# Design review of an antibody Fv against ZapA

The starting design was an antibody Fv directed at the bacterial cell division protein ZapA. All structures and effects on binding described here were computed, not measured.

Target sequence: MAQQLPYEVITATGEKISFEFPLHAETQSAMRVSQLLTAVLGVVDRELRVLGNTANGDVMQALAMALAVRTAMLHAPYAVGRRLATDLAVGALGAAAHCVRDQGSVGHG

Starting design: VH: QVQLQESGPGLVKPSQTLSLTCSFSGFSANPVYINIGWIRQPSGKGLEWLAHIKTGDRKIYNPSLKSRLTISKDTSKNQVSLKITSVTAADTAVYFCAHRRLFKQIEGYWGQGTLVTVSS VL: DIQMTQSTSSLSASVGDRVTITCRASQSIESVLNWYQQKPGKAVKLLIYYASNLQSGVPSRFSGSGSGTDYTLTISSLQQEDFATYFCQQEYSDPLTFGQGTKLEIK

Structure prediction before any mutation:
């Protein structure tokens, strides 16, 4: 089972940003996680183009609330689901701090 | 096939710092998500939770002992360490490390324990 | 902090008996409660998680029930290897806390 999910995005200026996201032990399909992540980012990007000037803070808040909604839908005690969601979010944010940019960036971790 | 193993000094003199290490292996998860805690049991007494370290180096300590405890994780060595400063005879116990459960397919893994005696 | 109380510290029983061990939390813990077995010289073993779920490899004679503040561990037909100390532990909020333990002894 894969311990990490490599993931790449291209910015509006053509810069590549590479991530190594840690995968949870109960991940059933890294490919499905990657596909879902791409779909979510794609939907957000499309809505931002349609709606125009959306504040970055509003986007971040909406994504956090989406995680909370999905957490509340789990068939588990809420305290347990919240713990899982917190671990996943902290793990992903920790990995994002070490992303690699493919233009002029040299070995910054 | 998760394994946890404690190592410690066996004997520590009063006022010194007790250092414990938990070595872990056999987890299929990224070590970032591995949560390890420390529990102790004085002879003939109950279990007392001491600390655990969570994703993102978040550290949770037993409030009654917090000023004396330091927990850390070294994922490159697959180790979690606990330090207890200024020990007294009251710190004599068997010390266990344990994996804290995550969600589904969670197994409660404890090490075998290591006895630490605080004595002149 | 959430206190966990096991009102019985020691309990005597015979092989074949049905045994019930109780645990009470000082506030609701929403069934986020674990039961452990401890034998001298052996590793602590998880029996029941989230109040009623049987851990893999644990015999079906063990069961757990309860909600809110009141929880029970039941052994339906006691076996020789079941004489041990049993602890409840809440995993609802930090700091994690344990009951005092109930020692199950041969009558």

Numbering is sequential along each chain. Binder residues are labelled heavy or light, and all others belong to ZapA.

CDR-H1 lay against ZapA's Gln3 and its Pro22 to Ala25 stretch, while CDR-H2 met Asp87 and Val90 on a helix. CDR-H3 spanned Glu26 and the same helix at Val80 and Leu84. The light chain touched Pro77, Ala79, Val80 and Arg83. Each step altered the baseline, meaning the best design so far.

## 1. Heavy Phe103Leu

The predicted outcome of heavy Phe103Leu was no real change in binding, so the baseline stood. In CDR-H3, phenylalanine had touched Glu26, Leu74, Ala76, Val80 and Leu84. Leucine kept only Val80 and Leu84, apparently enough hydrophobic contact.

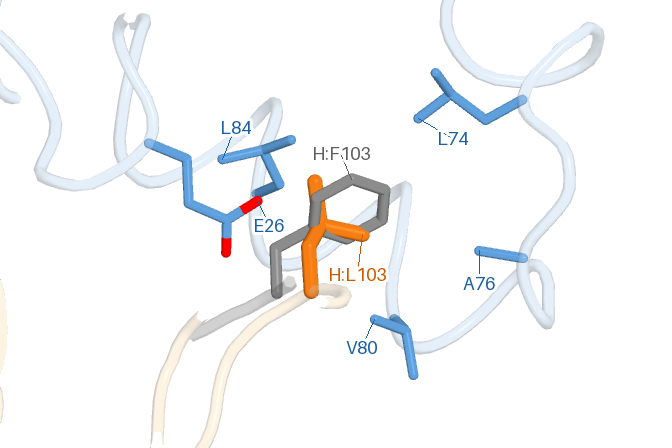
Heavy Phe103Leu, with the old side chain gray, the new one orange, and target residues including Val80 and Leu84 blue. These views use one predicted model apiece and draw its polar contacts as dashes; the description keeps to bonds found in a majority of the models.

## 2. Heavy Tyr33Ile and Arg58Pro

The form with heavy Tyr33Ile and Arg58Pro was predicted to perform far worse than the baseline. The CDR-H1 tyrosine had hydrogen-bonded to Pro22's backbone and nestled against Leu88 and Gly91, while the CDR-H2 arginine had paired with Asp87. The variant could not be placed reliably.

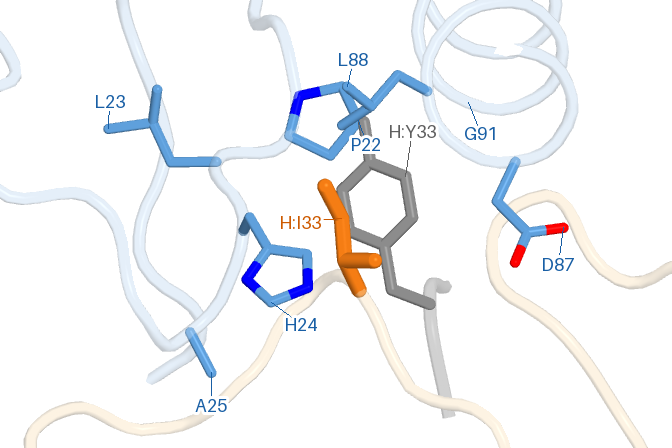
Heavy Tyr33Ile beside Pro22, His24 and Leu88.

## 3. Light Ser52Asn

Light Ser52Asn left predicted affinity essentially unchanged and was not kept. Neither polar side chain made lasting contact with ZapA from this CDR-L2 position.

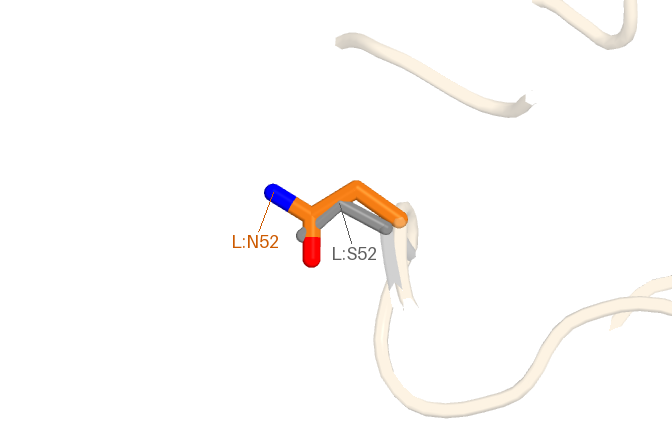
Light Ser52Asn, with no target residue close enough to draw.

## 4. Heavy Phe103Tyr

Against the baseline, heavy Phe103Tyr was predicted to make a poorer binder. Its placement was uncertain, but the added hydroxyl may have been unwelcome among Leu74, Val80 and Leu84, where nonpolar leucine had been tolerated.

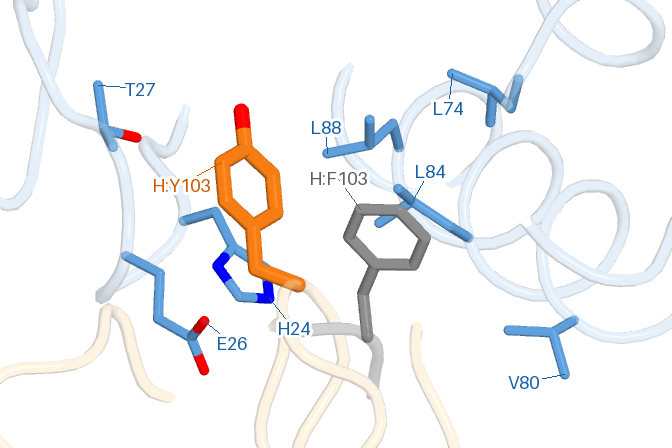
Heavy Phe103Tyr among Glu26, Leu74, Val80 and Leu84.

## 5. Heavy Val32Ile and light Tyr50Val

The computed outcome of heavy Val32Ile with light Tyr50Val was much the same binding, and neither was retained. Isoleucine preserved valine's contact with Pro22. In CDR-L2, the new valine touched Pro77 where tyrosine had touched Val80, plausibly an even trade of nonpolar contacts.

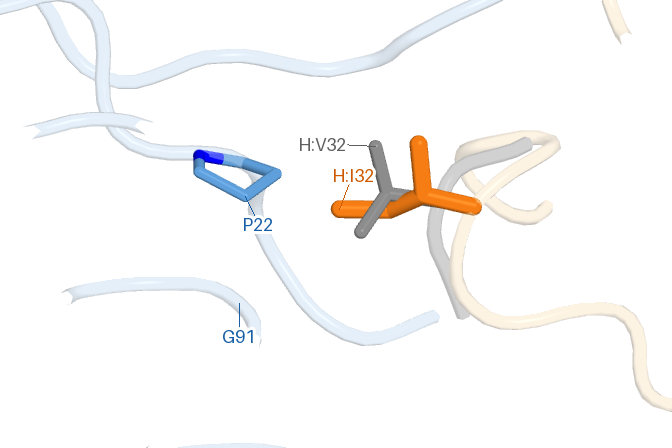
Heavy Val32Ile near Pro22 and Gly91.

## 6. Heavy Tyr33Trp and Gly56Tyr

As modelled, the form with heavy Tyr33Trp and Gly56Tyr performed far worse than the baseline. The original tyrosine had fitted between Pro22 and the helix, and the CDR-H2 glycine had only grazed Val90. Either larger residue may have crowded the site, but no dependable arrangement emerged to show this.

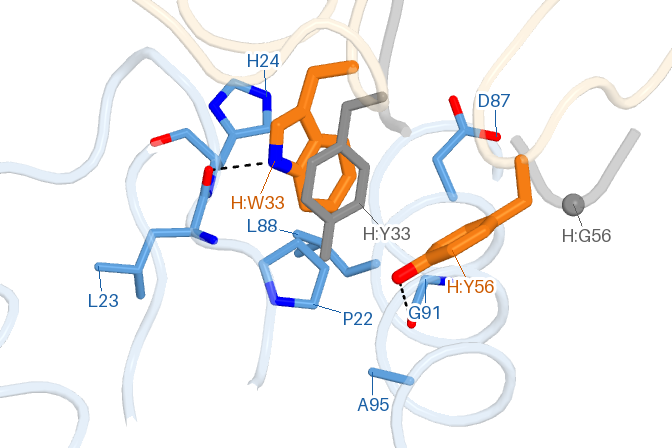
Heavy Tyr33Trp and Gly56Tyr with Pro22, Asp87, Leu88 and Gly91.

## 7. Heavy Arg58Pro

Heavy Arg58Pro alone lowered predicted affinity. The complex was uncertain, but proline could not reproduce arginine's salt bridge to Asp87 and may have distorted the loop. The loss was smaller than in step 2, suggesting that heavy Tyr33Ile had added harm there.

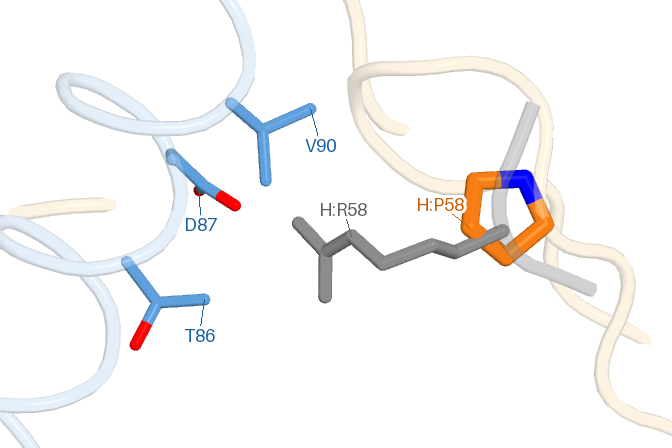
Heavy Arg58Pro beside Thr86, Asp87 and Val90.

## 8. Heavy Tyr33Asn and Thr55Asn

Heavy Tyr33Asn with Thr55Asn was predicted to leave a far poorer binder. The threonine had hydrogen-bonded to Asp87 and touched Val90. No convincing binding mode was found. Losing the tyrosine's broad aromatic surface was a plausible cause, although the changes were not separated.

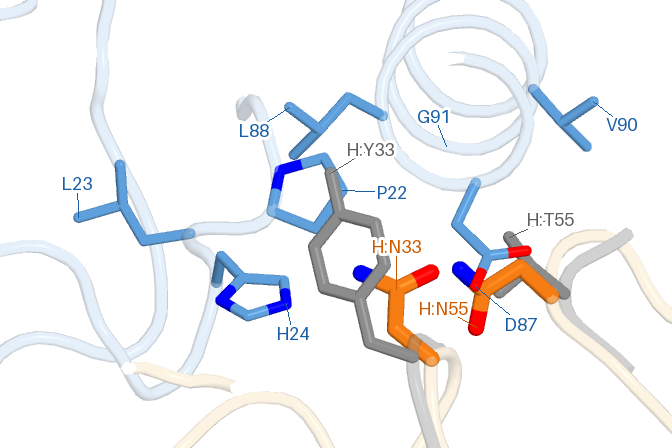
Heavy Tyr33Asn and Thr55Asn, laid onto the earlier design's pose, near Pro22, Asp87 and Val90.

## 9. Light Glu91Gln

The predicted outcome of light Glu91Gln was a gain in binding, and this became the baseline. Both CDR-L3 residues made a backbone hydrogen bond to Arg83, so the benefit of removing the charge seemed indirect. Heavy Arg101 gained a salt bridge to Glu26, heavy Asn30 a backbone hydrogen bond with Leu23, and heavy Leu102 contact with Leu84. Losses included heavy Thr55's hydrogen bond to Asp87.

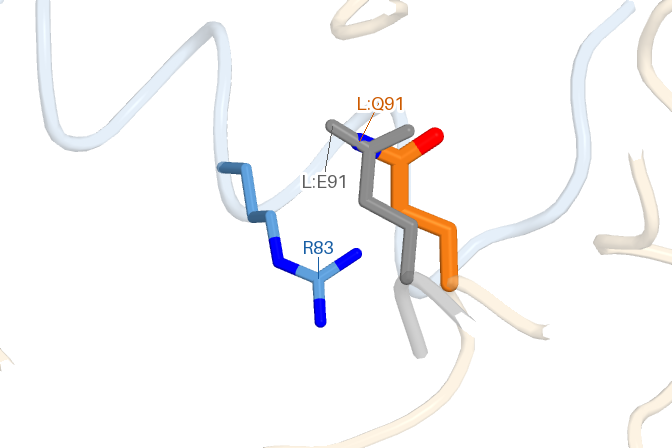
Light Glu91Gln beside Arg83.

## 10. Light Tyr50Lys

The light Tyr50Lys form was predicted to perform far worse than the new baseline. Tyrosine had rested on Pro77 and Val80, and the variant had no trustworthy placement. Since valine had been tolerated in step 5, charge on this nonpolar patch seemed a likelier problem than losing the ring.

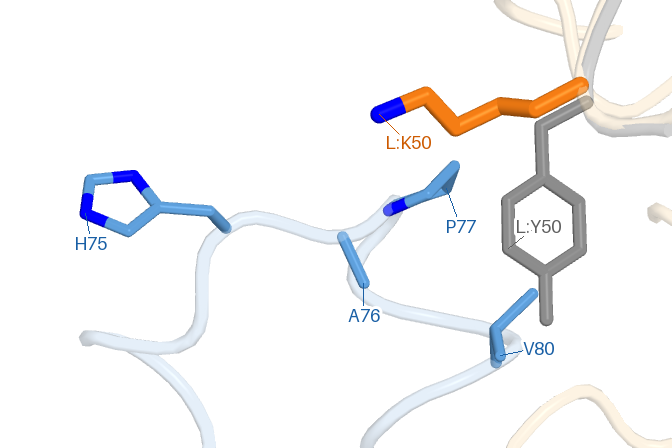
Light Tyr50Lys, laid onto the earlier design's pose, near Pro77 and Val80.

## 11. Heavy Ser28His and Gly56Phe

Together, heavy Ser28His and Gly56Phe lowered computed affinity. In CDR-H1, histidine only brushed Met1, Gln3 and Ala25, as serine had. Phenylalanine added packing against Val90, Gly91 and Gly94, but heavy Asn30 lost its backbone bond with Leu23. The extra bulk may have shifted CDR-H1, though neither change could be blamed alone.

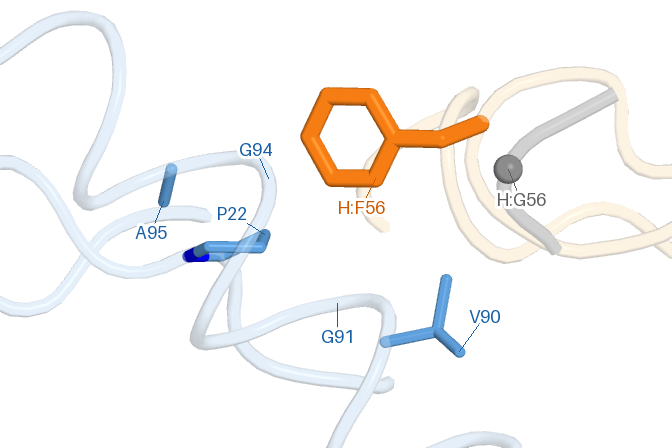
Heavy Gly56Phe near Val90, Gly91 and Gly94.

## 12. Heavy Val32Tyr

Against the baseline, heavy Val32Tyr was predicted to give a poorer binder. Tyrosine retained Pro22, reached Gly91, Gly94 and Ala95, and hydrogen-bonded to His98. However, heavy Ala29 left Ala25, and heavy Asn30 again lost its bond with Leu23. The loop's seating apparently mattered more than added reach.

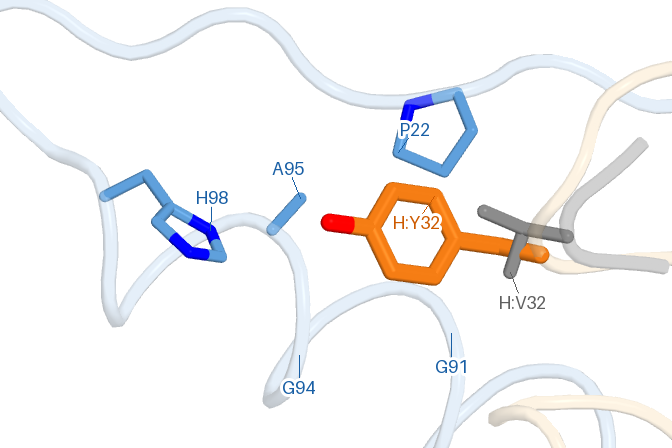
Heavy Val32Tyr with Pro22, Ala95 and His98.

## 13. Heavy Thr55Val

The modelled outcome of heavy Thr55Val was a gain in binding, and it was carried forward. Both residues lay against Asp87 and Val90. Threonine's hydrogen bond had gone in step 9, so a methyl probably fitted better than an unpaired hydroxyl. Neighbouring heavy Lys54 also exchanged proximity to the like-charged Arg83 for a salt bridge with Asp87.

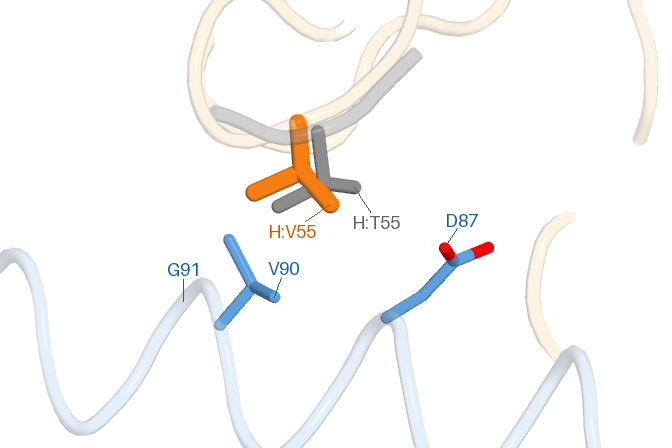
Heavy Thr55Val beside Asp87, Val90 and Gly91.

## 14. Heavy Phe103Leu and Gly108Ala

The form with heavy Phe103Leu and Gly108Ala was predicted to perform better than the baseline and replaced it. Leucine preserved phenylalanine's contacts, by then His24, Glu26 and Leu84, including a backbone hydrogen bond to Glu26. Heavy position 108 made no stable target contact before or after, while heavy Ser28 gained a backbone hydrogen bond to Gln3. The leucine had been neutral in step 1, but on a different baseline, so credit stayed with the pair.

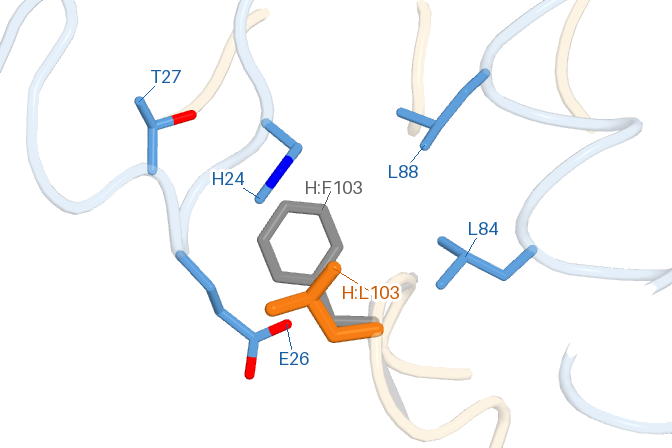
Heavy Phe103Leu among His24, Glu26 and Leu84.

## 15. Light Gln91Asp

Light Gln91Asp sharply lowered predicted affinity. Aspartate kept the backbone bond to Arg83 and added a salt bridge with it. Yet heavy Arg101 lost its bridge to Glu26, heavy Gln105 left Val80 and Arg83, and heavy Lys54 again approached Arg83. As with glutamate, an acid here appeared to unsettle CDR-H3.

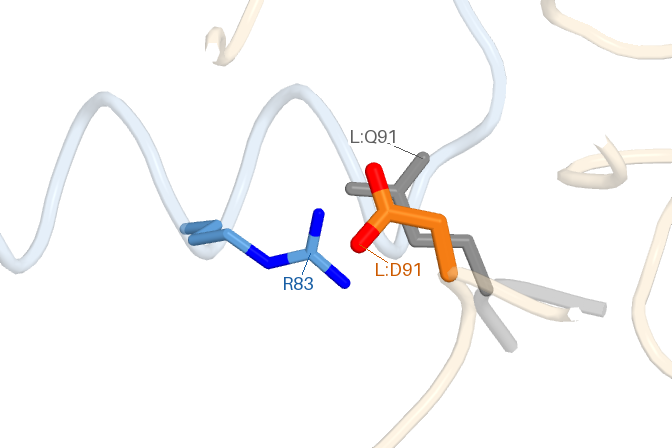
Light Gln91Asp beside Arg83.

## 16. Heavy Glu107Leu

Heavy Glu107Leu was predicted to leave the binder about level with the baseline, and was not adopted. Neither residue engaged ZapA consistently from this CDR-H3 position, which probably explained the indifference.

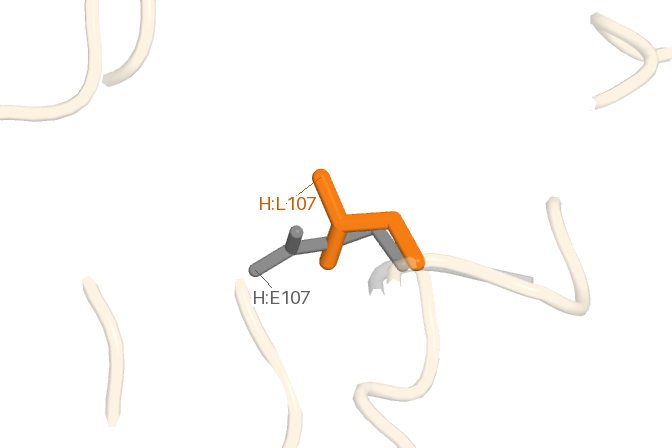
Heavy Glu107Leu, with no target residue near enough to show.

## 17. Heavy Tyr33Pro

The predicted outcome of heavy Tyr33Pro was a large loss of binding. Tyrosine had linked Pro22, Leu23 and His24 with Leu88 and Gly91. The variant could not be positioned with confidence; proline presumably left that space unfilled and may have bent the loop.

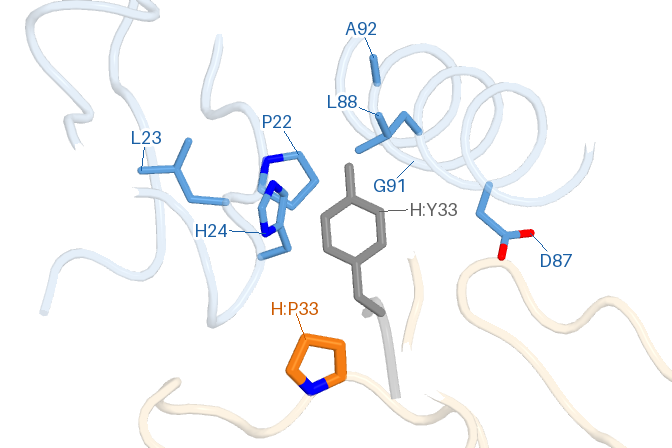
Heavy Tyr33Pro, laid onto the earlier design's pose, near Pro22, His24 and Leu88.

## The best design and what ZapA wanted

The best design came from step 14 and carried light Glu91Gln with heavy Thr55Val, Phe103Leu and Gly108Ala. It was predicted to bind far better than the start, with moderate confidence in its interface.

Final design: VH: QVQLQESGPGLVKPSQTLSLTCSFSGFSANPVYINIGWIRQPSGKGLEWLAHIKVGDRKIYNPSLKSRLTISKDTSKNQVSLKITSVTAADTAVYFCAHRRLLKQIEAYWGQGTLVTVSS VL: DIQMTQSTSSLSASVGDRVTITCRASQSIESVLNWYQQKPGKAVKLLIYYASNLQSGVPSRFSGSGSGTDYTLTISSLQQEDFATYFCQQQYSDPLTFGQGTKLEIK

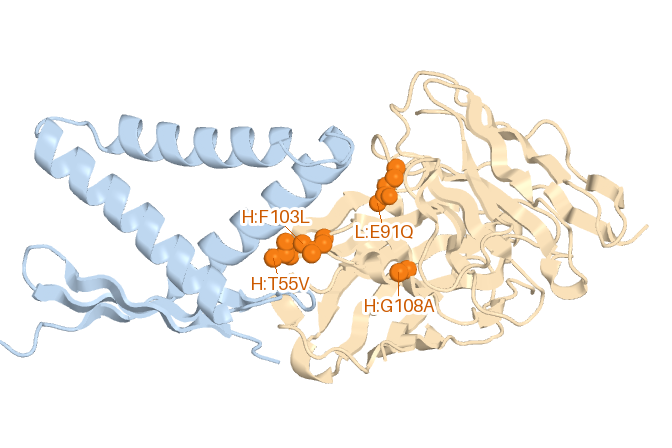
The whole final complex, with ZapA pale blue, the binder pale orange and side chains differing from the start as orange spheres.

The predictions favored a binder that held both ZapA's Pro22 to Glu26 stretch and the adjacent helix. In CDR-H1, that meant tyrosine at heavy 33, a modest aliphatic residue at heavy 32, and heavy Asn30's backbone paired with Leu23. Heavy Lys54, Arg58 and Arg101 supplied positive charge for Asp87 and Glu26, though only heavy Arg58 was tested directly. Packing was best served by valine at heavy 55, leucine or phenylalanine at heavy 103, and an uncharged residue such as tyrosine at light 50. Neutral glutamine was preferred at light 91.

The predictions argued against an acid at light 91, lysine at light 50, tyrosine at heavy 103, proline at heavy 58, and every variant that replaced heavy Tyr33. Aromatic bulk also fared poorly at heavy 32 and, in paired changes only, at heavy 56. New local contacts tended not to pay when they cost the backbone bonds and salt bridges already in place.